Student: Which surface of the target, a bacterial acetyltransferase, does this antibody Fv cover?

Tutor: It covers one face of a helix, with hydrophobic side chains flanked by charged ones, and the edge of a strand near the N-terminus. The structures and binding changes discussed here all come from computation, not measurement.

Student: Here are the sequences, numbered sequentially along each chain.

Target: MTQRKFLLIEHGSAEYEQSLVLRDEVLRKPLGLRFSDEDLVLERDFYHLVCLEDGRVVGCLVLVPQDEEDVRMRQVVVVPHLQRQGIGRGLIEFAEAVAREEGFTIITLNARDSAKVFYEKLDYQQVGEPFVEVTIRHWKMRKGL

Starting Fv: VH: QVQLQQSGPGLVKPSGTLSLTCAVSGASITRGVYLSWVRQSPGRGLEWIGGILELIFEFYSPSLKSRVTMSVDQPKNQFSLHLTSVTAADTAVYYCARREGVDDYWGQGTLVTVSS VL: DIQLTQSPSSLSVSVGDRVTITCRASQAIKNQLAWYQQKPGKAPKLLLYAASKLESGVPSRFSGSGSGTDFTLTISSLQPEDFATYYCQHQGPLRFFGGGTKVEIK

The two are predicted to dock like this:
């Protein structure tokens, strides 16, 4: 039994700051990019979800409302040395529970080609045609809640 | 008919631990329920303490999260509240609640007094 | 965290009066709001869910409206049994209550 907890956190909290560092390290830094100040202001009203292990954020994601029924899941990250230990699955299950409880009925995301099977195993279905962004094939995927 | 029966001591010493149990009859505790604890200090409004969603996802009021835990004993069809390091400010009527869809059930309430 | 602000904090009213109670959320919550009634010494009783839908057994004189941040509970013609305290509650993972509105006789 791991000592892991899943939290819905406030923008600007200590856990948020850790999640921002993690998202920057895994998603932005390898591409030579950073989050803009405008991006960080925009996300203040989104749902910020984290996984804690021993008080440290080891995984995170952001739920972005699209309309009354749809919520988009973005920026799913797990610390690299802890991947493949169920943290990602746990985060997605937690996100689905939060989204359902907030009254959303559809959750969507754009998966990189390397993650498509991971989401398929969680009962996500591809929608429409794949697309390429920054030389990587992506798939829009959705799941009913 | 679903019923929630509360049990636990009504008197707790300062710095001690408040412990309450809610037994559910007439329905099983499943992943489809939201289980919660709510309290009401004398002369004040309702205060949500915490909840368990889908048996495993725990949510706690920020003001209490460092001192509170909840648990589910699914075989016994019960769920529990533990609040540590209590003070006189924790004196309140404590309610358990169970929500499944639109079905909303509450325990009768337990007055817990924190006094030396 | 979402904060709910109810107003007024209390009302002095007579039987037969139309009663209006408001609840404002600190950020948009769609229709995810419940209304509860509580009488002294009793557990709260769910009146409305999803902002406007009546719980089974609740009289039709109770109605709710609103979406987003501004919500209203209305009692069209107050009855003697309606003197109570009313609470709004966010129907999310964090189930915060509003501060309550005490509806008193006269």
């Amino acid at each position: 039994m791991t000592q892991r907890k899943f939290l819905l956190i406030e923008h600007g909290s200590a856990e948020y700051e850790q999640s921002l560092v993690l998202r920057d390290e895994v998603l932005r830094k390898p591409l030579g990019l950073r989050f803009s100040d405008e991006d960080l202001v925009l996300e203040r009203d989104f749902y910020h979800l984290v996984c804690l292990e021993d008080g440290r954020v080891v995984g995170c994601l952001v739920l972005v409302p699209q309309d009354e029924e749809d919520v988009r899941m973005r920026q799913v990250v797990v610390v690299p040395h802890l991947q493949r230990q169920g943290i990602g699955r746990g985060l997605i299950e937690f996100a689905e529970a939060v989204a359902r409880e907030e009254g959303f009925t559809i959750i969507t995301l754009n998966a990189r080609d390397s993650a498509k099977v991971f989401y398929e195993k969680l009962d996500y279905q591809q929608v429409g045609e794949p697309f390429v962004e920054v030389t990587i094939r992506h798939w829009k995927m959705r799941k009913g809640l | 008919q679903v019923q929630l029966q509360q049990s636990g001591p009504g008197l707790v010493k300062p710095s001690g631990t408040l412990s309450l149990t809610c037994a559910v009859s007439g329905a099983s505790i499943t992943r489809g329920v939201y289980l919660s604890w709510v309290r009401q200090s004398p002369g004040r409004g309702l205060e949500w303490i915490g909840g368990i969603l889908e048996l495993i996802f725990e949510f706690y009021s920020p003001s209490l999260k460092s001192r509170v835990t909840m648990s589910v004993d699914q075989p016994k069809n019960q769920f529990s509240l533990h609040l540590t390091s209590v003070t006189a400010a924790d004196t309140a009527v404590y309610y358990c609640a169970r929500r499944e869809g639109v079905d909303d059930y509450w325990g009768q309430g337990t007055l817990v007094t924190v006094s030396s | 965290d979402i904060q709910l602000t109810q107003s007024p904090s209390s009302l002095s009213v007579s039987v037969g009066d139309r009663v209006t109670i408001t609840c404002r959320a600190s950020q948009a919550i769609k229709n995810q709001l419940a209304w509860y009634q509580q009488k002294p010494g009793k557990a709260p009783k769910l009146l409305l869910y999803a902002a406007s839908k009546l719980e089974s057994g609740v009289p039709s004189r109770f109605s709710g409206s609103g979406s987003g941040t501004d919500f209203t509970l209305t009692i069209s013609s107050l009855q003697p049994e309606d003197f109570a305290t009313y609470y709004c509650q966010h129907q999310g993972p964090l189930r915060f209550f509003g501060g309550g509105t005490k509806v008193e006789i006269k």

Each variant builds on the best design so far, the parent. Heavy Phe57, in CDR-H2, rests on the target helix at Phe94 and Ala97. What does heavy Phe57 to Leu do?

Tutor: The modelled interaction gets much weaker, and no reliable pose emerges. Leucine is still hydrophobic, but it probably cannot cover the patch as a broad, flat ring does.

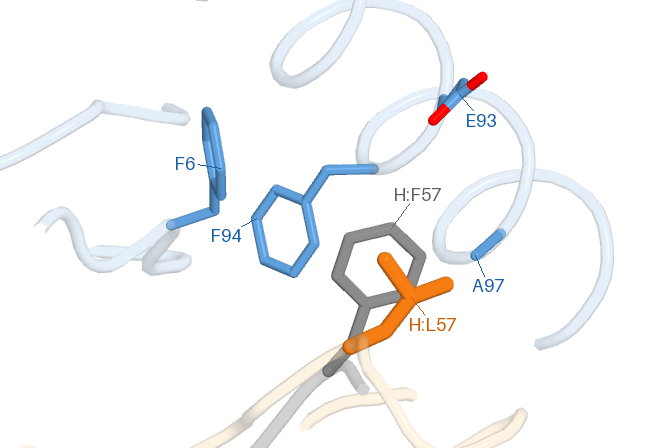
Heavy Phe57 to Leu near target Phe94 and Ala97, with the old side chain gray, the new one orange and target residues blue. Each close-up shows one of several predicted models, with close polar atoms joined by dashes; the discussion ignores those that don't recur across predictions.

Student: In the same loop, heavy Leu53 lies against target Ala97 and Glu101, and heavy Glu54 forms a salt bridge with target Arg100. What about Leu53 to Gly with Glu54 to Thr?

Tutor: That is a far poorer predicted binder, with no dependable placement. A hydrophobic side chain and a charge go together, so neither substitution can be singled out.

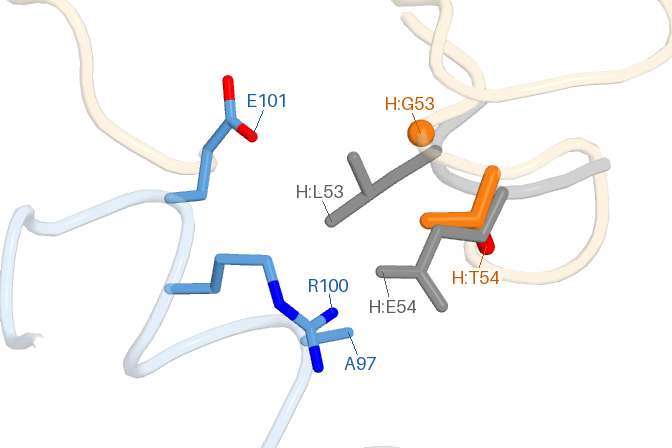
Heavy Leu53 to Gly and Glu54 to Thr, laid onto the parent's pose by target Ala97, Arg100 and Glu101.

Student: Next comes heavy Phe57 to Tyr, at that helix contact, with light Gly92 to Val. The glycine, in CDR-L3, grazes target Glu101 and Glu102.

Tutor: The predicted effect is strongly negative, and the pose becomes uncertain. The hydroxyl may suit the hydrophobic patch badly, or valine may crowd the light loop.

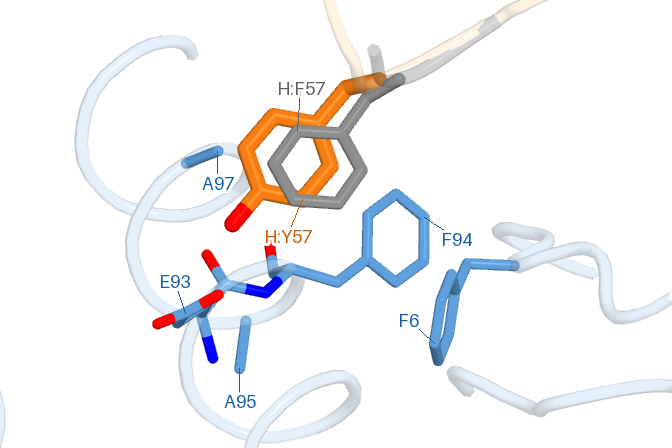
Heavy Phe57 to Tyr, laid onto the parent's pose by target Phe94 and Ala97.

Student: Heavy Ile56 makes no consistent target contact, while light Leu94 leans on target Leu8. How does heavy Ile56 to Asn with light Leu94 to Ile fare?

Tutor: The modelled interaction gets stronger, so this becomes the parent. Asn56 has no consistent contact either, and Ile94 only brushes Leu8. The contacts don't explain the gain or say which substitution supplies it.

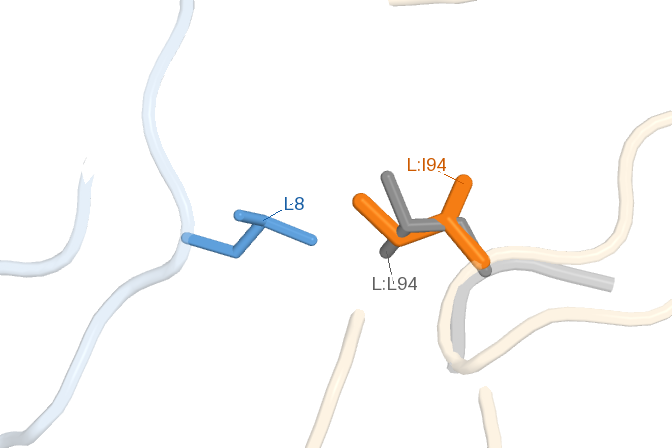
Light Leu94 to Ile beside target Leu8.

Student: Suppose light Pro93 to Asp, Ile94 to Gln and Arg95 to Lys come together. The proline sits against target Val98, Glu101 and Glu102, the isoleucine brushes Leu8, and the arginine pairs with Glu101.

Tutor: Predicted binding is much weaker, with no trustworthy pose. Aspartate near two glutamates could be repelled, though the polar glutamine or shorter lysine might also contribute.

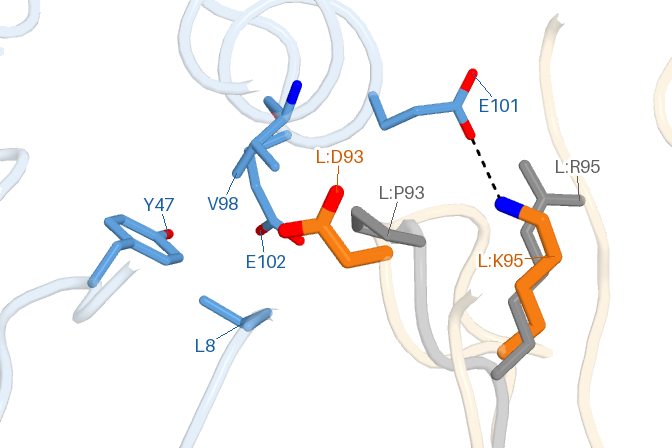
Light Pro93 to Asp and Arg95 to Lys near target Val98, Glu101 and Glu102.

Student: And heavy Phe57 to Gln alone? In this parent the ring touches target Glu93, Phe94 and Ala97.

Tutor: The predicted effect is large and negative, and the Fv finds no clear position. A flexible, polar amide seems a poor stand-in for an aromatic ring here.

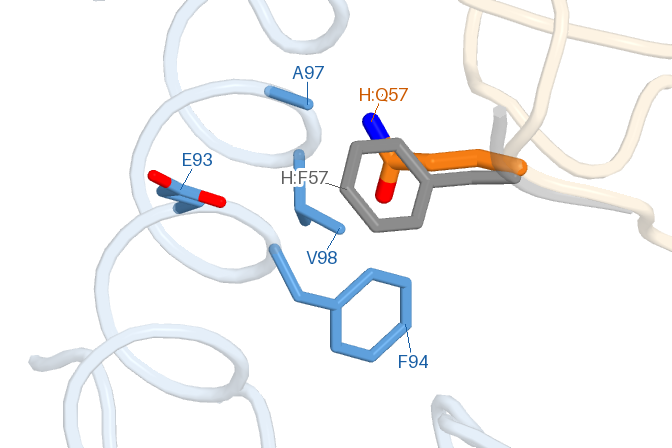
Heavy Phe57 to Gln, laid onto the parent's pose by target Glu93, Phe94 and Ala97.

Student: Heavy Tyr34, in CDR-H1, grazes target Glu101, heavy Phe59 rests on Phe94, and light Ile94 brushes Leu8. What happens with Tyr34 to Leu, Phe59 to Gly and Ile94 to Ala?

Tutor: This makes a much poorer predicted binder whose placement is unresolved. All three side chains shrink. Losing the Phe59 ring is a plausible cause, but it isn't isolated.

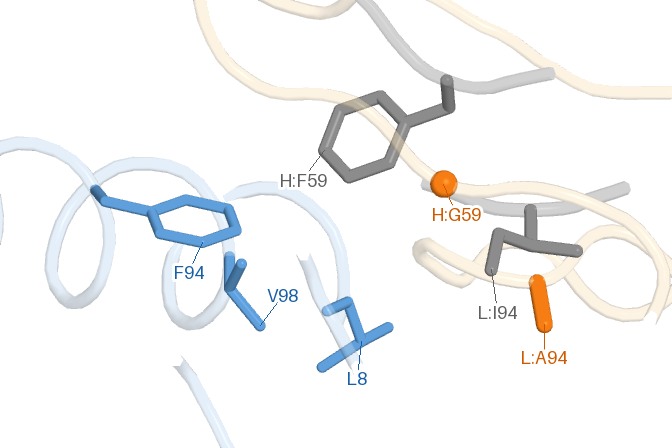
Heavy Phe59 to Gly and light Ile94 to Ala near target Leu8, Phe94 and Val98.

Student: What about heavy Tyr34 to Ser, again at the edge of target Glu101, with light Gln32 to Arg? That CDR-L1 glutamine hydrogen-bonds to the Glu101 backbone and touches Glu102.

Tutor: The modelled interaction weakens sharply. Arg32 keeps both contacts and reaches target Gly103, while Ser34 makes no lasting contact. Heavy Glu54 also leaves target Ala97, and light Asp1 leaves Glu10. Perhaps the tyrosine supports the neighbouring loops.

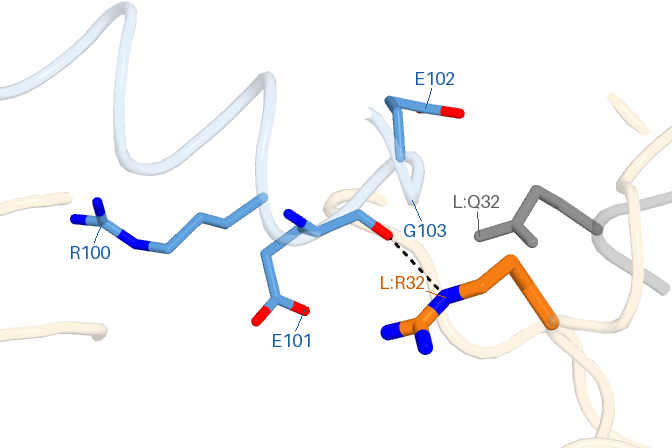
Light Gln32 to Arg beside target Glu101, Glu102 and Gly103.

Student: How does light Pro93 to Ala do by itself, where the ring meets target Val98, Glu101 and Glu102?

Tutor: The predicted effect is positive, and the alanine is carried forward. Its backbone hydrogen-bonds to Glu102. Proline lacks a backbone NH, so freeing that donor probably helps. The gain comes even though heavy Leu53 and Glu54 leave target Ala97 and the salt bridge to Arg100 is lost.

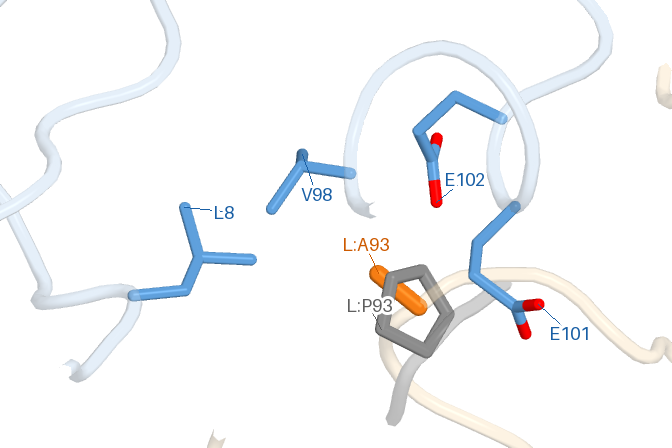
Light Pro93 to Ala near target Val98, Glu101 and Glu102.

Student: Now heavy Gly32 to Asp joins light Gln32 to Arg. The glycine has no regular target contact, and the glutamine still holds the Glu101 backbone and touches Glu102.

Tutor: Predicted binding is essentially unchanged, so the parent stays. Asp32 remains off the target, Arg32 adds Gly103, and heavy Lys65 bonds to the target's Leu8 backbone. Since arginine is tolerated here, Tyr34 to Ser looks the likelier cause of the earlier drop, although the backgrounds differ.

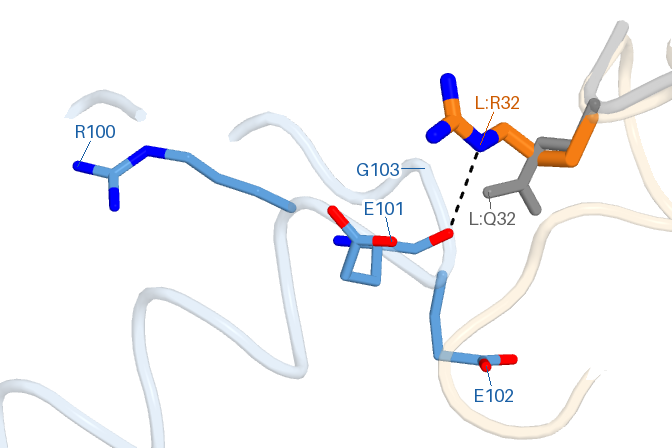
Light Gln32 to Arg near target Glu101, Glu102 and Gly103.

Student: Heavy Phe57 now touches target Phe6 as well as Glu93, Phe94 and Ala97. What does Phe57 to Leu do in this parent?

Tutor: Once more the modelled interaction gets far weaker, without a convincing pose. The ring spans strand and helix, which leucine is probably too small to do.

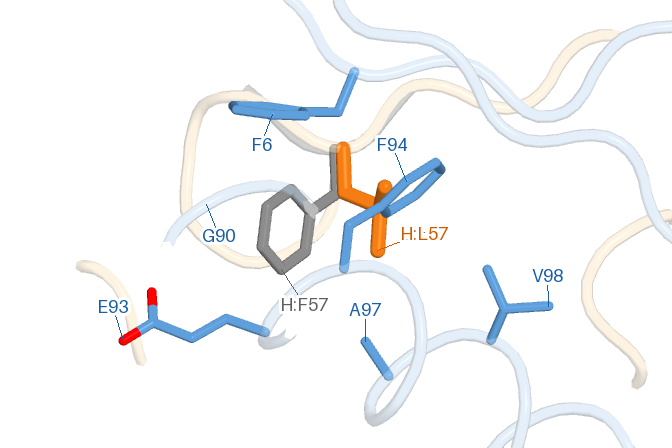
Heavy Phe57 to Leu, laid onto the parent's pose by target Phe6, Glu93, Phe94 and Ala97.

Student: Consider heavy Glu58 to Ile with light Gly92 to Pro and Ile94 to Gly. Glu58 skims target Lys5, Phe6 and Leu7, Gly92 grazes Glu101 and Glu102, and Ile94 rests on Leu8.

Tutor: The result is a far poorer predicted binder in a shifted pose. Ile58 touches Lys5 and pairs backbones with Phe6, and Pro92 meets Glu101, but Gly94 loses Leu8. Heavy Phe57 also leaves target Ala97, and light Lys30 leaves Glu68. Reshaping CDR-L3 may displace the Fv, with new contacts failing to compensate.

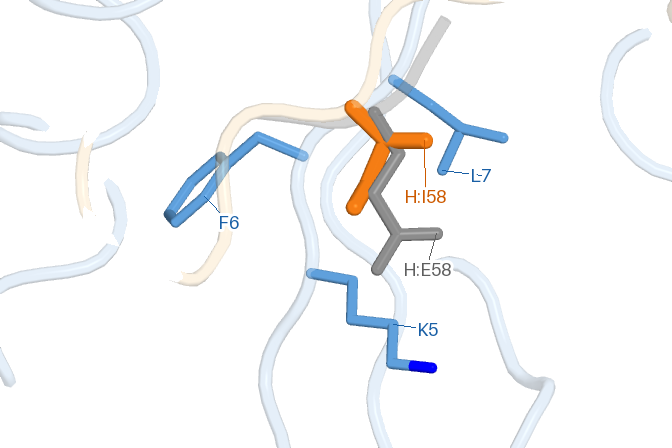
Heavy Glu58 to Ile beside target Lys5, Phe6 and Leu7.

Student: Light Lys53, in CDR-L2, has no persistent contact with the target. What about Lys53 to Asn?

Tutor: The predicted effect is negative. Asn53 makes no contact either. Heavy Leu53 regains target Ala97 and heavy Glu54 regains Arg100, while light Lys30 loses its bond to the Glu68 backbone. Removing a positive charge may matter against this acidic surface, but direct contacts offer no explanation.

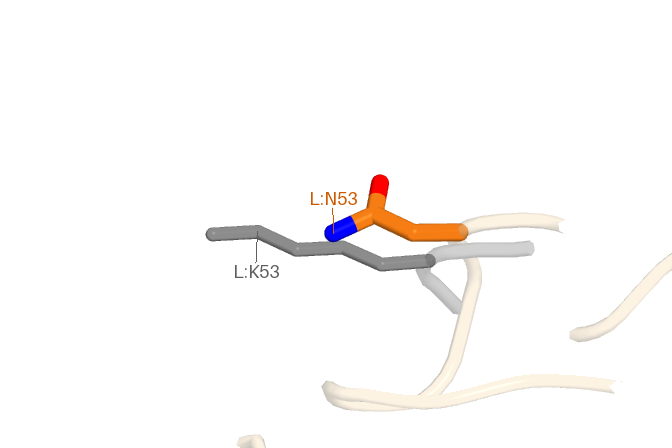
Light Lys53 to Asn, with the parent laid onto the new pose and no target residue near enough to draw.

Student: And heavy Thr30 to Asn, at a CDR-H1 position that also stays off the target?

Tutor: The modelled interaction gets weaker. Asn30 stays off it too, yet the same contacts come and go as in the previous variant, and heavy Phe57 loses target Glu93. An indirect effect on loop shape is possible. In both variants, restoring the Arg100 salt bridge isn't enough.

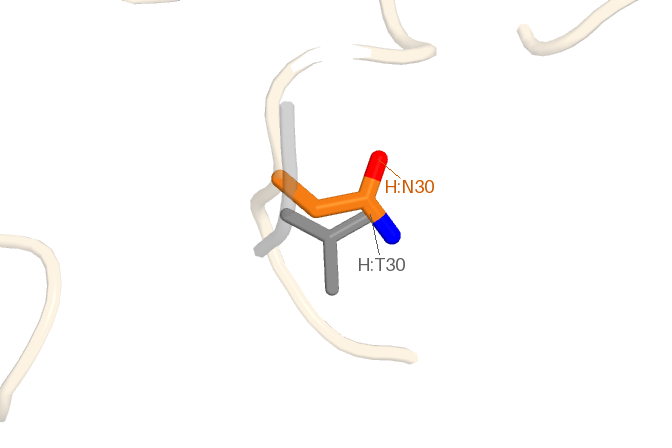
Heavy Thr30 to Asn, with the parent laid onto the new pose and no target residue within drawing range.

Student: What does light Gly92 to Glu do alone, just within reach of target Glu101 and Glu102?

Tutor: Its predicted effect is strongly negative, leaving no credible pose. Charge repulsion could contribute. But the variants with valine and proline here also fared badly, albeit with other substitutions, so the loop may need glycine's small size or flexibility.

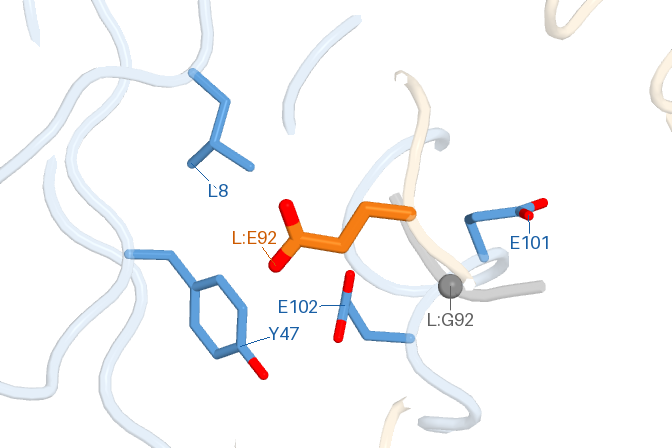
Light Gly92 to Glu near target Glu101 and Glu102.

Student: Suppose heavy Gly32 to Asp and light Gln32 to Arg come with heavy Glu54 to Asn. Neither heavy residue consistently touches the target in this parent, and the glutamine contacts Glu101 and Glu102.

Tutor: This is a better predicted binder, and all three are carried forward. Arg32 keeps the backbone bond and adds Gly103, while Asp32 and Asn54 make no regular contact. The other two substitutions were neutral as a pair, so Glu54 to Asn makes the difference in this background. Shedding a negative charge near an acidic helix may be why.

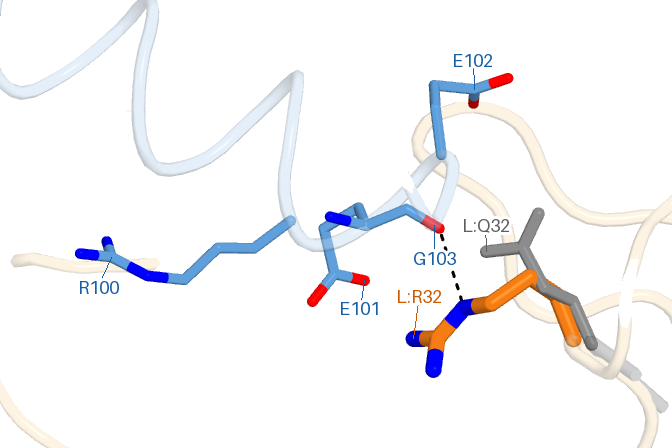
Light Gln32 to Arg alongside target Glu101, Glu102 and Gly103.

Student: What about heavy Asn56 to Glu with light Arg32 to Gln? Asn56 now bonds to the backbones of target Arg4 and Phe6 and rests against Phe6, while Arg32 spans Glu101 to Gly103.

Tutor: The modelled interaction gets much weaker. Glu56 loses those strand contacts and sits near the like charge of target Glu93. Heavy Glu58 also lets go of Lys5 and Phe6. Gln32 keeps the Glu101 bond but loses Gly103. Disruption along the strand seems the likelier cause, though the substitutions aren't separated.

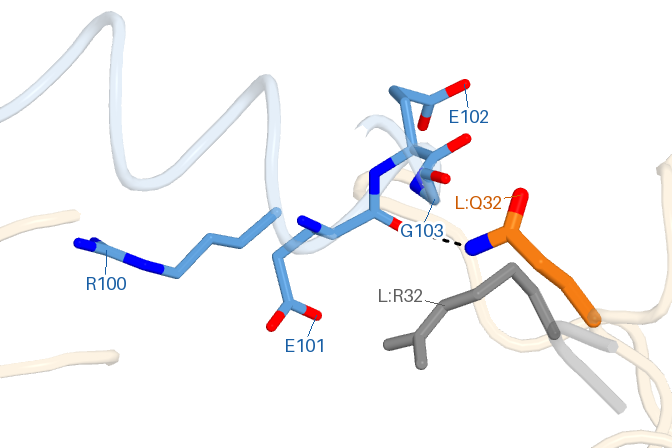
Light Arg32 to Gln near target Glu101, Glu102 and Gly103.

Student: Which design is best overall?

Tutor: The one carrying heavy Asp32, Asn54 and Asn56 with light Arg32, Ala93 and Ile94. It is a far better predicted binder than the start, with a confidently modelled interface.

Final Fv: VH: QVQLQQSGPGLVKPSGTLSLTCAVSGASITRDVYLSWVRQSPGRGLEWIGGILNLNFEFYSPSLKSRVTMSVDQPKNQFSLHLTSVTAADTAVYYCARREGVDDYWGQGTLVTVSS VL: DIQLTQSPSSLSVSVGDRVTITCRASQAIKNRLAWYQQKPGKAPKLLLYAASKLESGVPSRFSGSGSGTDFTLTISSLQPEDFATYYCQHQGAIRFFGGGTKVEIK

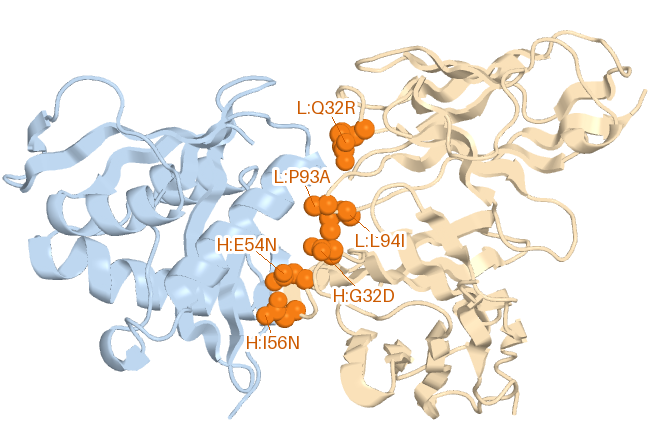
The final complex, with the target pale blue, the binder pale orange and side chains that differ from the start as orange spheres.

Student: So what does this target want from a binder?

Tutor: The predictions favor aromatic cover for its hydrophobic patch: heavy Phe57 on target Phe6, Phe94 and Ala97, and heavy Phe59 on Phe94 and Val98. Along the strand, heavy Asn56 and Glu58 pair with the Phe6 backbone, Glu58 forms a salt bridge with Lys5, and light Ile94 covers Leu8.

Around the helix's acidic side chains, the predictions favor positive charges and hydrogen-bond donors. Heavy Arg31 pairs with target Glu93 and light Arg95 with Glu101, light Lys30 and Arg32 bond to the backbone at the helix end, and light Ala93 offers its backbone to Glu102.

They disfavor replacing heavy Phe57 or light Gly92, and probably shrinking heavy Tyr34 or adding acidic residues that face the target's glutamates. Even positions without direct contact, such as heavy Thr30 and light Lys53, call for care.